The binder covers a largely helical surface of a hemerythrin domain-containing protein from Sphingomonas cavernae, where aromatic and aliphatic side chains lie among charged and polar ones. Both the structures and the binding outcomes described here come from computation, and neither has been measured.

Target sequence: MGAASLRGISPGGEPASMSNLTILRAQHDELLRQAGILKGYIGLAAAPDTVELFRVRQSFANALIAHLAEEDWVLYPRLLKNNDPVIVDTAQAFVDEMGGLLDAFRSWSTRWTADSIRREWNEFCVETEGLLSALAIRIERENTQLYPLADRGDAIAA

Starting sequence of the 84-residue minibinder: TAEEIAEALLEFLSPEFLPEFRRYRDDPWIFEFIAQNVAGYFPDDPEERKEIIEILEEKAEKIEDEEDREAYLKLLEILKEFLQ

The predicted pose of the binder on its target:
Amino acid sequence: MGAASLRGISPGGEPASMSNLTILRAQHDELLRQAGILKGYIGLAAAPDTVELFRVRQSFANALIAHLAEEDWVLYPRLLKNNDPVIVDTAQAFVDEMGGLLDAFRSWSTRWTADSIRREWNEFCVETEGLLSALAIRIERENTQLYPLADRGDAIAA
Amino acid sequence: TAEEIAEALLEFLSPEFLPEFRRYRDDPWIFEFIAQNVAGYFPDDPEERKEIIEILEEKAEKIEDEEDREAYLKLLEILKEFLQ
């Protein structure tokens, strides 16, 4: 399969790997943009308006969910079925590490309600900064390590 | 302020986001994560919680597409459990 050309490949499926990585990289840009907005709020000395902070958090969460779903539904199933064991092993390591990050975001959502944020603003800011930093590091690793292998794997496997 | 929170919650559950609910409804982790995020912003007052839930239930009844309605109702059931 000549993965270098997306036109003329089956319209229903597998060649979407090229447009999938384009989508994934765009989602990274949006996720970093949303993280930057949220980071601006956690730099404030006091908790902002409750509704304003909620909208910023939910916009970030929506971007995160959309990205994780795209990776879980499309990218990782494809990479884990690849014939190249380097690609499979790398993808598996990224999947394994993702579980811890997702657990941290779920704990974060549970811990930080409108009321607990107002009571413990500084703790919210510290924890949120840590999560956003961990996310940014993972995004960089996906961009520089995982996604290039996915590109090469498609070209080689063709 | 409860009204303001309800408005923000309804924006999250707007038609713009309904395709994402349909897409994710069979993924328990993603769907529960969505519900947990929403639950964390409900006020603590039980009467305000009840008012917000009633508004969301009324919105769900007006959804004509069966798949969209079922996904929304599934989300509401999970949300109500988190609010208990």

In the starting model, binder helix 1 lies against target F54, R55 and Q58, helix 2 against target I65, A69 and W73, and helix 3 across target R57, I65 and the stretch from L102 to S109. All changes are made in the binder, and each candidate is built from and compared with the current lead, initially the starting design.

The A8W/E11W/N37W variant is predicted to lose much of its affinity. In the starting design, binder A8 sits against target F54 and R55, E11 forms a salt bridge with target R55, and N37 hydrogen-bonds to target S109. The candidate has no reliable pose, so its contacts are unknown. Tryptophans may be too bulky here, and the salt bridge is necessarily forfeited.

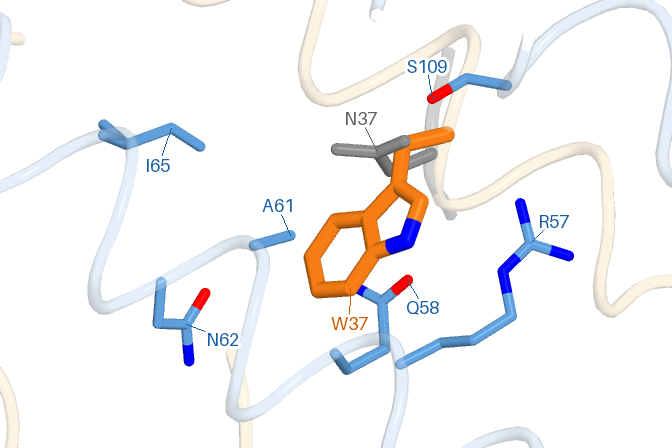
N37W laid onto the starting design's pose near target Q58, N62 and S109, with the old side chain gray, the new one orange and target residues blue. These views use one predicted model apiece and draw its polar contacts as dashes; the text goes by what most predictions agree on, which may be fewer bonds.

The binder is next changed by I63Y, and predicted binding is enhanced. This loop position makes no consistent contact with the target as either isoleucine or tyrosine. Binder N37 gains a hydrogen bond to target Q58, but the contacts do not explain how the change produces it. The candidate becomes the current lead.

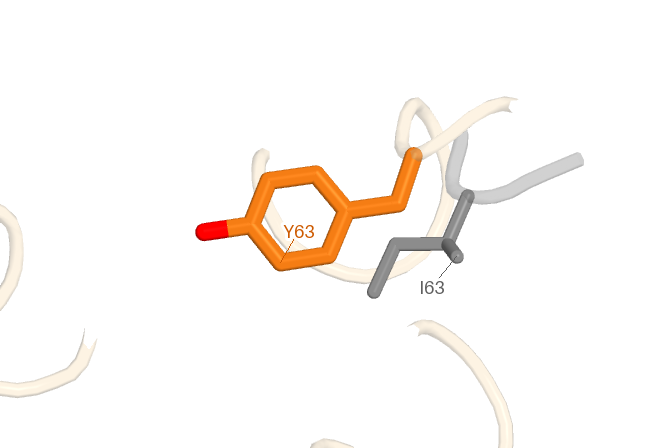
I63Y, with no target residue near enough to be drawn.

For modelled binding, F12Y/W29M is detrimental. In helix 1, binder F12 rests on target R55, Q58 and S59, whereas tyrosine keeps Q58 and turns to N62, forming a hydrogen bond. In helix 3, binder W29 lies against target L102, while methionine only grazes L102 and R106. The new hydrogen bond may not repay the lost packing, and neither change is kept.

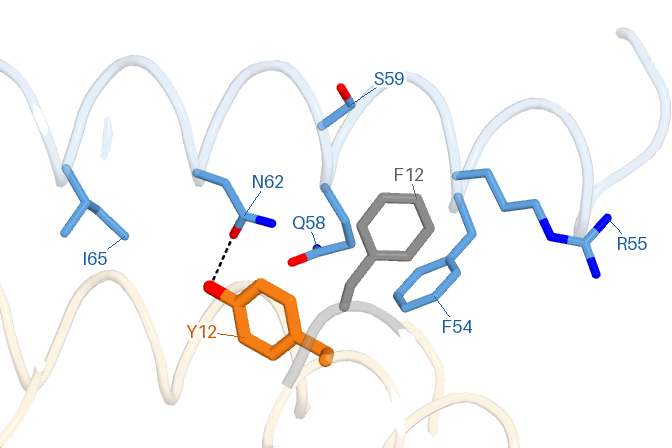
F12Y beside target R55, Q58, S59 and N62.

R23I/W29Y/Q36D yields a binder expected to grip the target far less firmly. In the current lead, binder R23 lies against target W73, W29 against target L102, and Q36 both touches and hydrogen-bonds to target R106. The candidate cannot be placed with confidence, which leaves the cause uncertain. Aspartate complements arginine in charge, but may be too short to reproduce the glutamine's contacts.

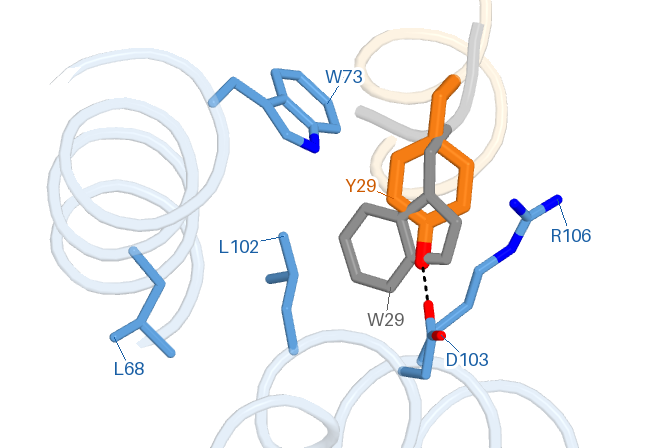
W29Y near target L102, D103 and R106.

The E4M/Q36D/N37H variant also loses predicted affinity. Binder E4 has no persistent target contact to give up, but the helix 3 changes replace the amides that hydrogen-bond to target R106 (from Q36) and to target Q58 and S109 (from N37). Disruption of these bonds is a plausible cause, although the pose is again too uncertain to tell. The current lead stands.

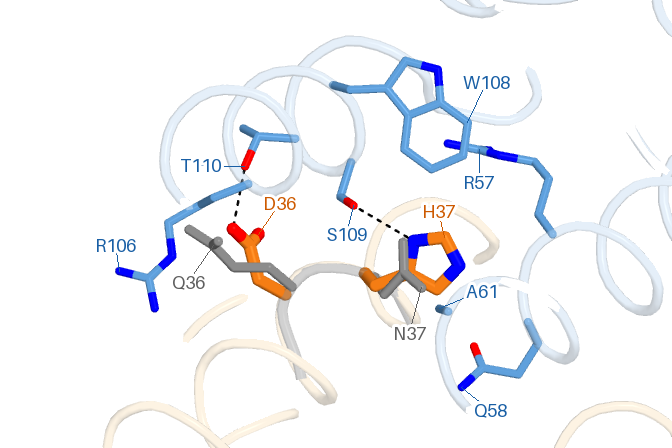
N37H and Q36D near target Q58, R106 and S109.

When the binder is changed by F12L/F33L/Y41Q, a large enhancement is computed. Binder L12 keeps contact with target R55 and Q58, leaves S59 and adds a backbone hydrogen bond to N62. In helix 3, L33 retains target I65, F105 and R106 but not L64. Binder Q41 lies against target F54 and R57 as the tyrosine did, with its hydrogen bond moving from R57 to Q58.

Elsewhere, binder E4, E20 and W29 reach target V51, W73 and D72, respectively, while G40 loses its backbone hydrogen bond to target A114. Replacing aromatic rings with smaller side chains may let the helices settle more closely, though the contributions cannot be separated. All three changes are carried forward.

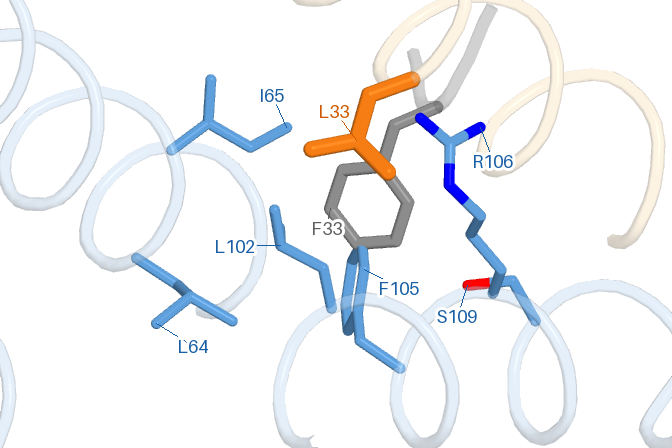
F33L among target L64, I65, F105 and R106.

Y24L/I30W is predicted to be beneficial. In helix 2, binder L24 keeps the tyrosine's contacts with target I65 and W73 and gives up A69. In helix 3, I30 touched target A69 and W73, whereas W30 spreads across I65, L68, A69, D72 and L102 and hydrogen-bonds to D72. An indole suits this patch, offering a broad nonpolar face and an NH for the carboxylate, and the smaller L24 may make room for it. Binder E20 shifts from target W73 to A66, and W29 leaves target D72. The pair joins the current lead.

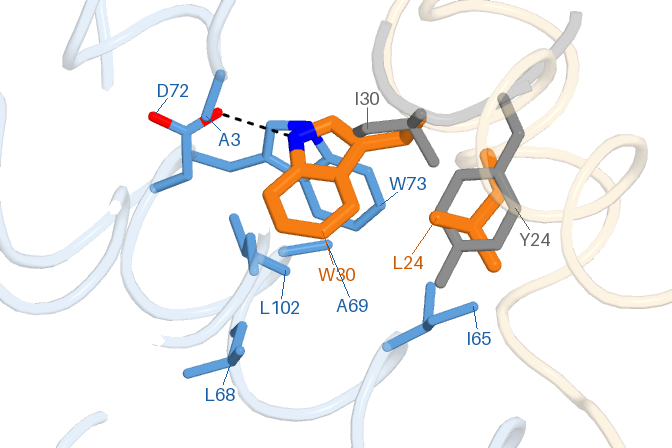
I30W and Y24L beside target I65, L68, A69, D72 and W73.

L18N/E20D gives a binder with a much weaker modelled grip. Binder L18, in the loop after helix 1, rests on target N62, which asparagine scarcely reaches. Binder D20 retains the glutamate's contact with target A66 but places its negative charge near target E70. Lost packing and repulsion probably outweigh a new salt bridge from binder R23 to E70 and a new contact from binder D27 to target W73. The pair is dropped.

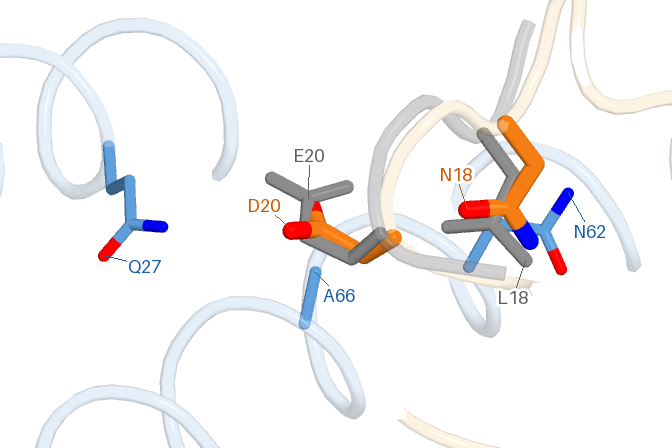
E20D and L18N near target Q27, N62 and A66.

The W30F variant loses affinity in the prediction. Phenylalanine still touches target L68, A69 and D72, but it misses I65 and L102 and cannot hydrogen-bond to D72. Binder L24 also loses target I65, while D27 gains target W73. This single change isolates the value of tryptophan, most likely its reach and its hydrogen-bond donor, and W30 is retained.

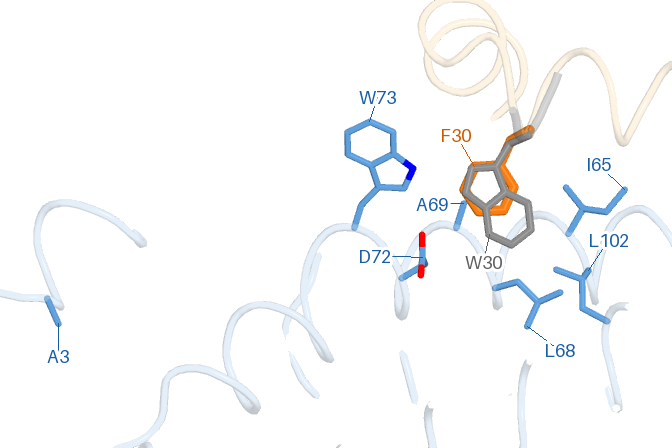
W30F among target I65, L68, A69, D72 and L102.

Changing the binder by W29D has essentially no net effect on computed binding. The tryptophan's contact with target L102 disappears, and aspartate finds no lasting partner. Binder W29 thus appears dispensable in this background, perhaps because W30 also covers L102. The current lead keeps W29.

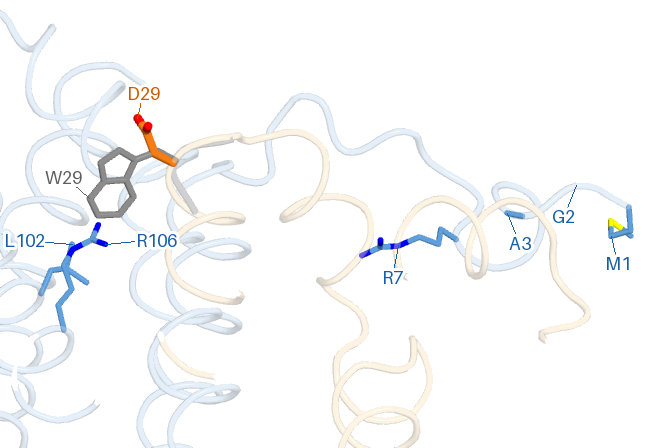
W29D near target L102 and R106.

For predicted binding, L12Q/Q36E/V38Y is detrimental. Binder Q12 keeps target Q58 and the backbone bond to N62, adds a further hydrogen bond to N62, and loses R55. Binder E36 exchanges the glutamine's contacts with target R106 for a salt bridge and touches T110. In helix 3, V38 only brushes target Q58, whereas tyrosine lies against it and hydrogen-bonds to N62.

Binder R23, D27 and Q41 gain contacts with target E70, W73 and R57, respectively, but E4 and I5 lose target V51 and F54. The added polar bonds may not compensate for looser packing along helix 1, and the candidate is set aside.

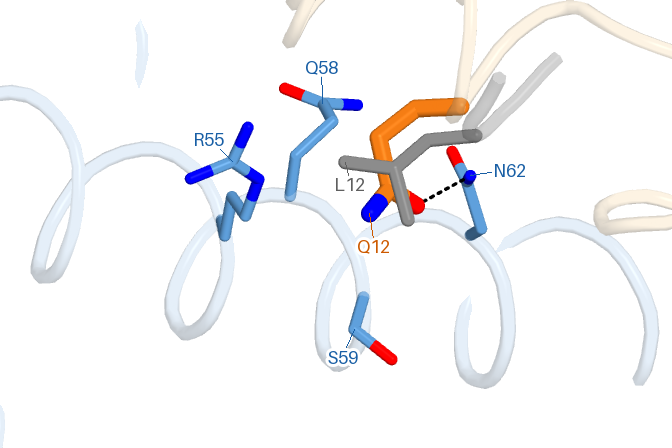
L12Q beside target R55, Q58, S59 and N62.

I5F/I34L/N37T/V38Y yields a binder expected to hold the target more firmly. Binder F5 and L34 keep their predecessors' partners, target F54 and I65. Binder T37 retains the hydrogen bond to target Q58 and the contacts with F105 and S109, losing the hydrogen bond to S109 but gaining contact with A61. Binder Y38 now lies against target F54 as well as Q58, and hydrogen-bonds to N62.

Binder L12 moves from target R55 to F54 and S59, and R23 forms a salt bridge with target E70. Fuller nonpolar enclosure of F54 is a plausible source of the gain. No one change can be credited, particularly as V38Y also appears in the preceding, unfavorable combination. All four enter the current lead.

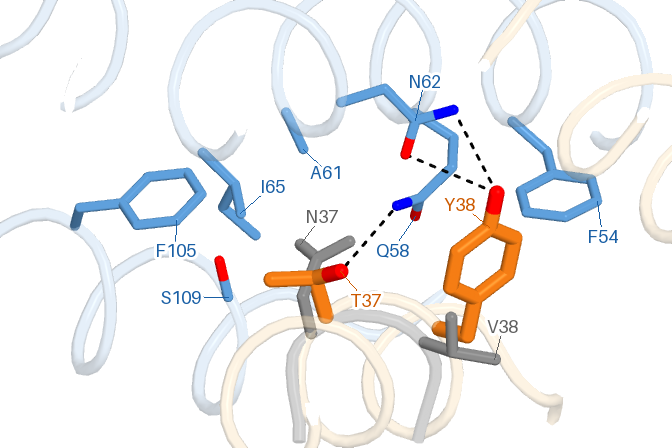
N37T and V38Y near target F54, Q58, A61 and N62.

The L12V/E20F/Q41E variant roughly keeps its predicted affinity. Binder V12 trades target F54 and S59 for R55 while holding Q58 and the backbone bond to N62. Binder F20 touches target A66 as glutamate did. Binder E41 stays against target F54 and R57, with a salt bridge to R57 replacing hydrogen bonds to R57 and Q58. Binder F17 takes over target N62 from L18, while L33 and T37 lose target F105 and S109, respectively. Gains and losses may cancel, and the current lead is unchanged.

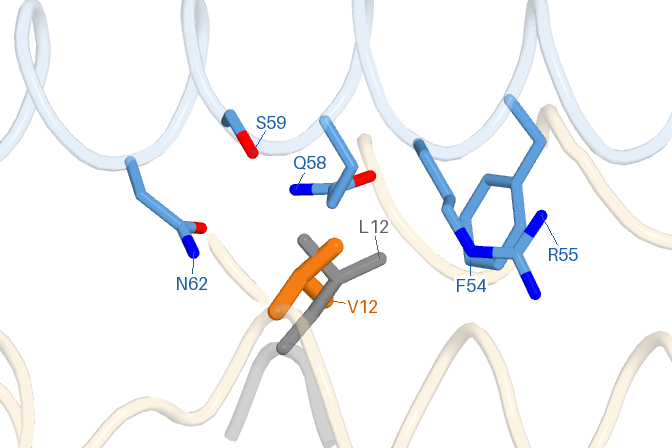
L12V beside target F54, R55, Q58 and N62.

The binder is then changed by E4V/R23Q, with little net effect on modelled binding. Binder V4 makes fuller contact with target V51 than glutamate did, while Q23 stays against target W73 but loses the salt bridge to E70. Either both effects are small or they offset each other. Neither change is adopted.

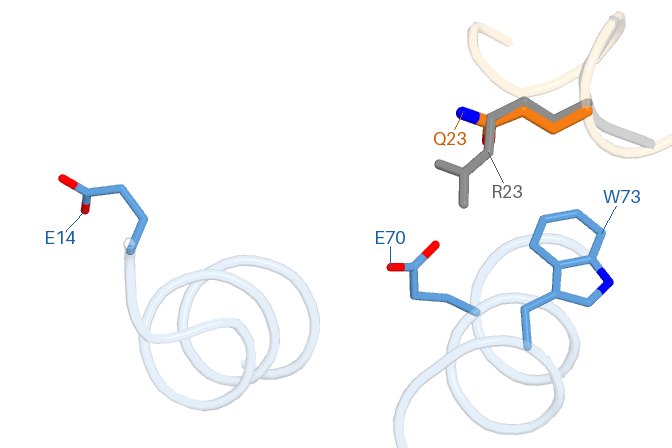
R23Q near target E70 and W73.

R23E/T37R is computed to be strongly detrimental. Binder E23 still touches target W73 but now faces E70 with the same charge. Binder R37 keeps target A61, F105 and S109, adds W108 and hydrogen-bonds to S109 instead of Q58, yet brings a positive charge close to target R57. Binder Q36, Q41 and D44 lose, respectively, packing on target T110, packing on R57 and a hydrogen bond to T113. Repulsion at either site, or crowding by the long arginine, could account for the result, and the pair is discarded.

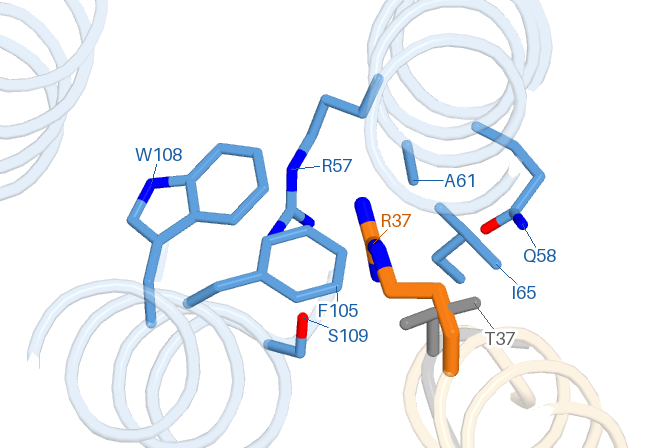
T37R among target R57, Q58, F105, W108 and S109.

E11Y/L18E/Q36F yields a binder predicted to grip less firmly than the current lead. Binder Y11 forfeits the salt bridge to target R55, E18 forfeits the contact with target N62, and neither finds a stable substitute. Binder F36 lies against target R106 and S109 instead of R106 and T110, and cannot form the glutamine's hydrogen bond. Binder L33 also loses target F105, and T37 loses target A61 and S109. The damage may be cumulative, and none of the changes is kept.

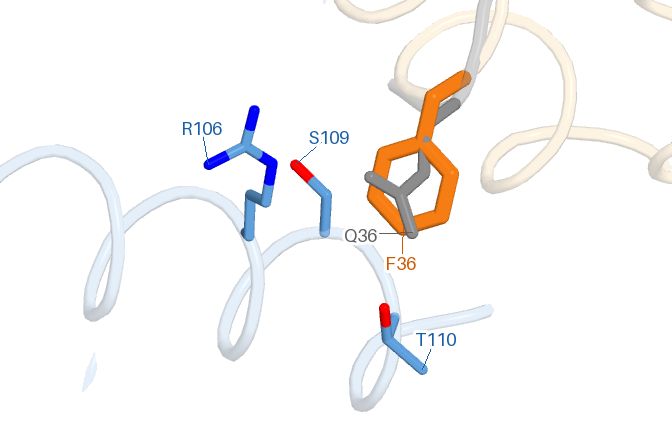
Q36F beside target R106, S109 and T110.

The A8D/L34Y variant is expected to lose much of its affinity. Binder A8 fits against target F54 and R55; aspartate stays on F54 and forms a salt bridge with R55. Binder Y34 touches target I65 as leucine did. Despite the salt bridge, binder L12 loses target S59 and its backbone bond to N62, and Q36 loses target T110. A charge pressed against the F54 ring, or extra bulk at binder position 34, may unseat the helices. The current lead remains.

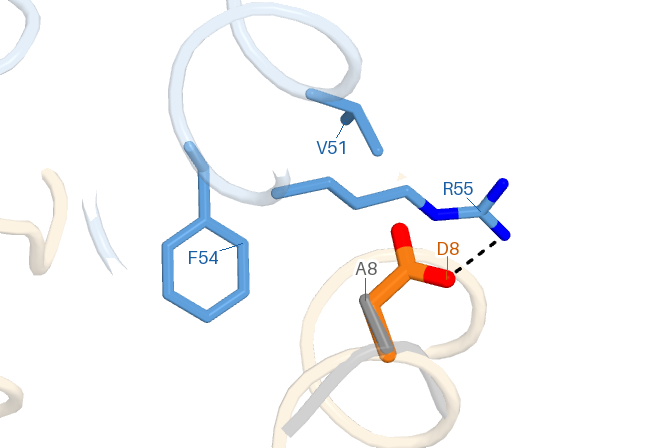
A8D near target V51, F54 and R55.

The best design overall is therefore the I5F/I34L/N37T/V38Y candidate, which also carries I63Y, F12L/F33L/Y41Q and Y24L/I30W. It is predicted to bind far better than the starting design, and its interface is modelled with confidence.

Final sequence: TAEEFAEALLELLSPEFLPEFRRLRDDPWWFELLAQTYAGQFPDDPEERKEIIEILEEKAEKYEDEEDREAYLKLLEILKEFLQ

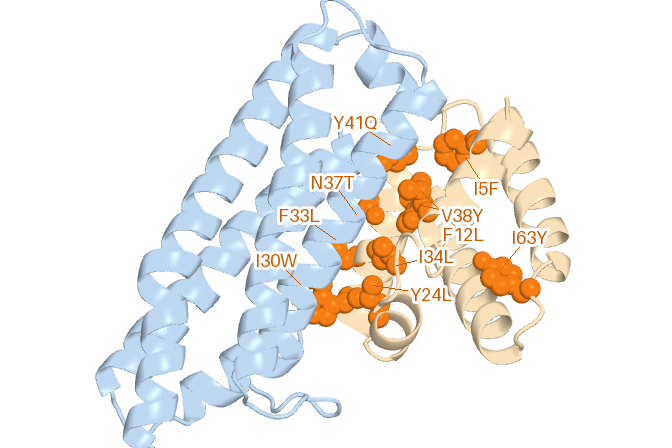
The whole final complex, with the target pale blue, the binder pale orange and side chains that differ from the start shown as orange spheres.

The predictions favor a binder that covers two nonpolar regions of this target. Target F54 is enclosed by binder F5, L9, Y38, a small A8 and an aliphatic L12. The region around target I65 takes leucines at binder positions 24, 33 and 34, together with tryptophan at 30, which also bonds to target D72 and is the best-isolated interface preference. Favored polar contacts join binder E11 to target R55, Q36 to R106, a compact T37 to Q58, Y38 to N62, and Q41 to R57 and Q58. Binder L18 adds packing on target N62, and Y63 is favored for unexplained reasons, whereas positions 4 and 29 appear tolerant.

Although mostly drawn from combined changes, the predictions argue against bulk or charge at binder position 8, large side chains at 37, polar replacements for L18, and the loss of glutamine at 36. They also disfavor placing an acid near target E70 or a base near target R57, and giving up close packing merely to add a hydrogen bond or salt bridge.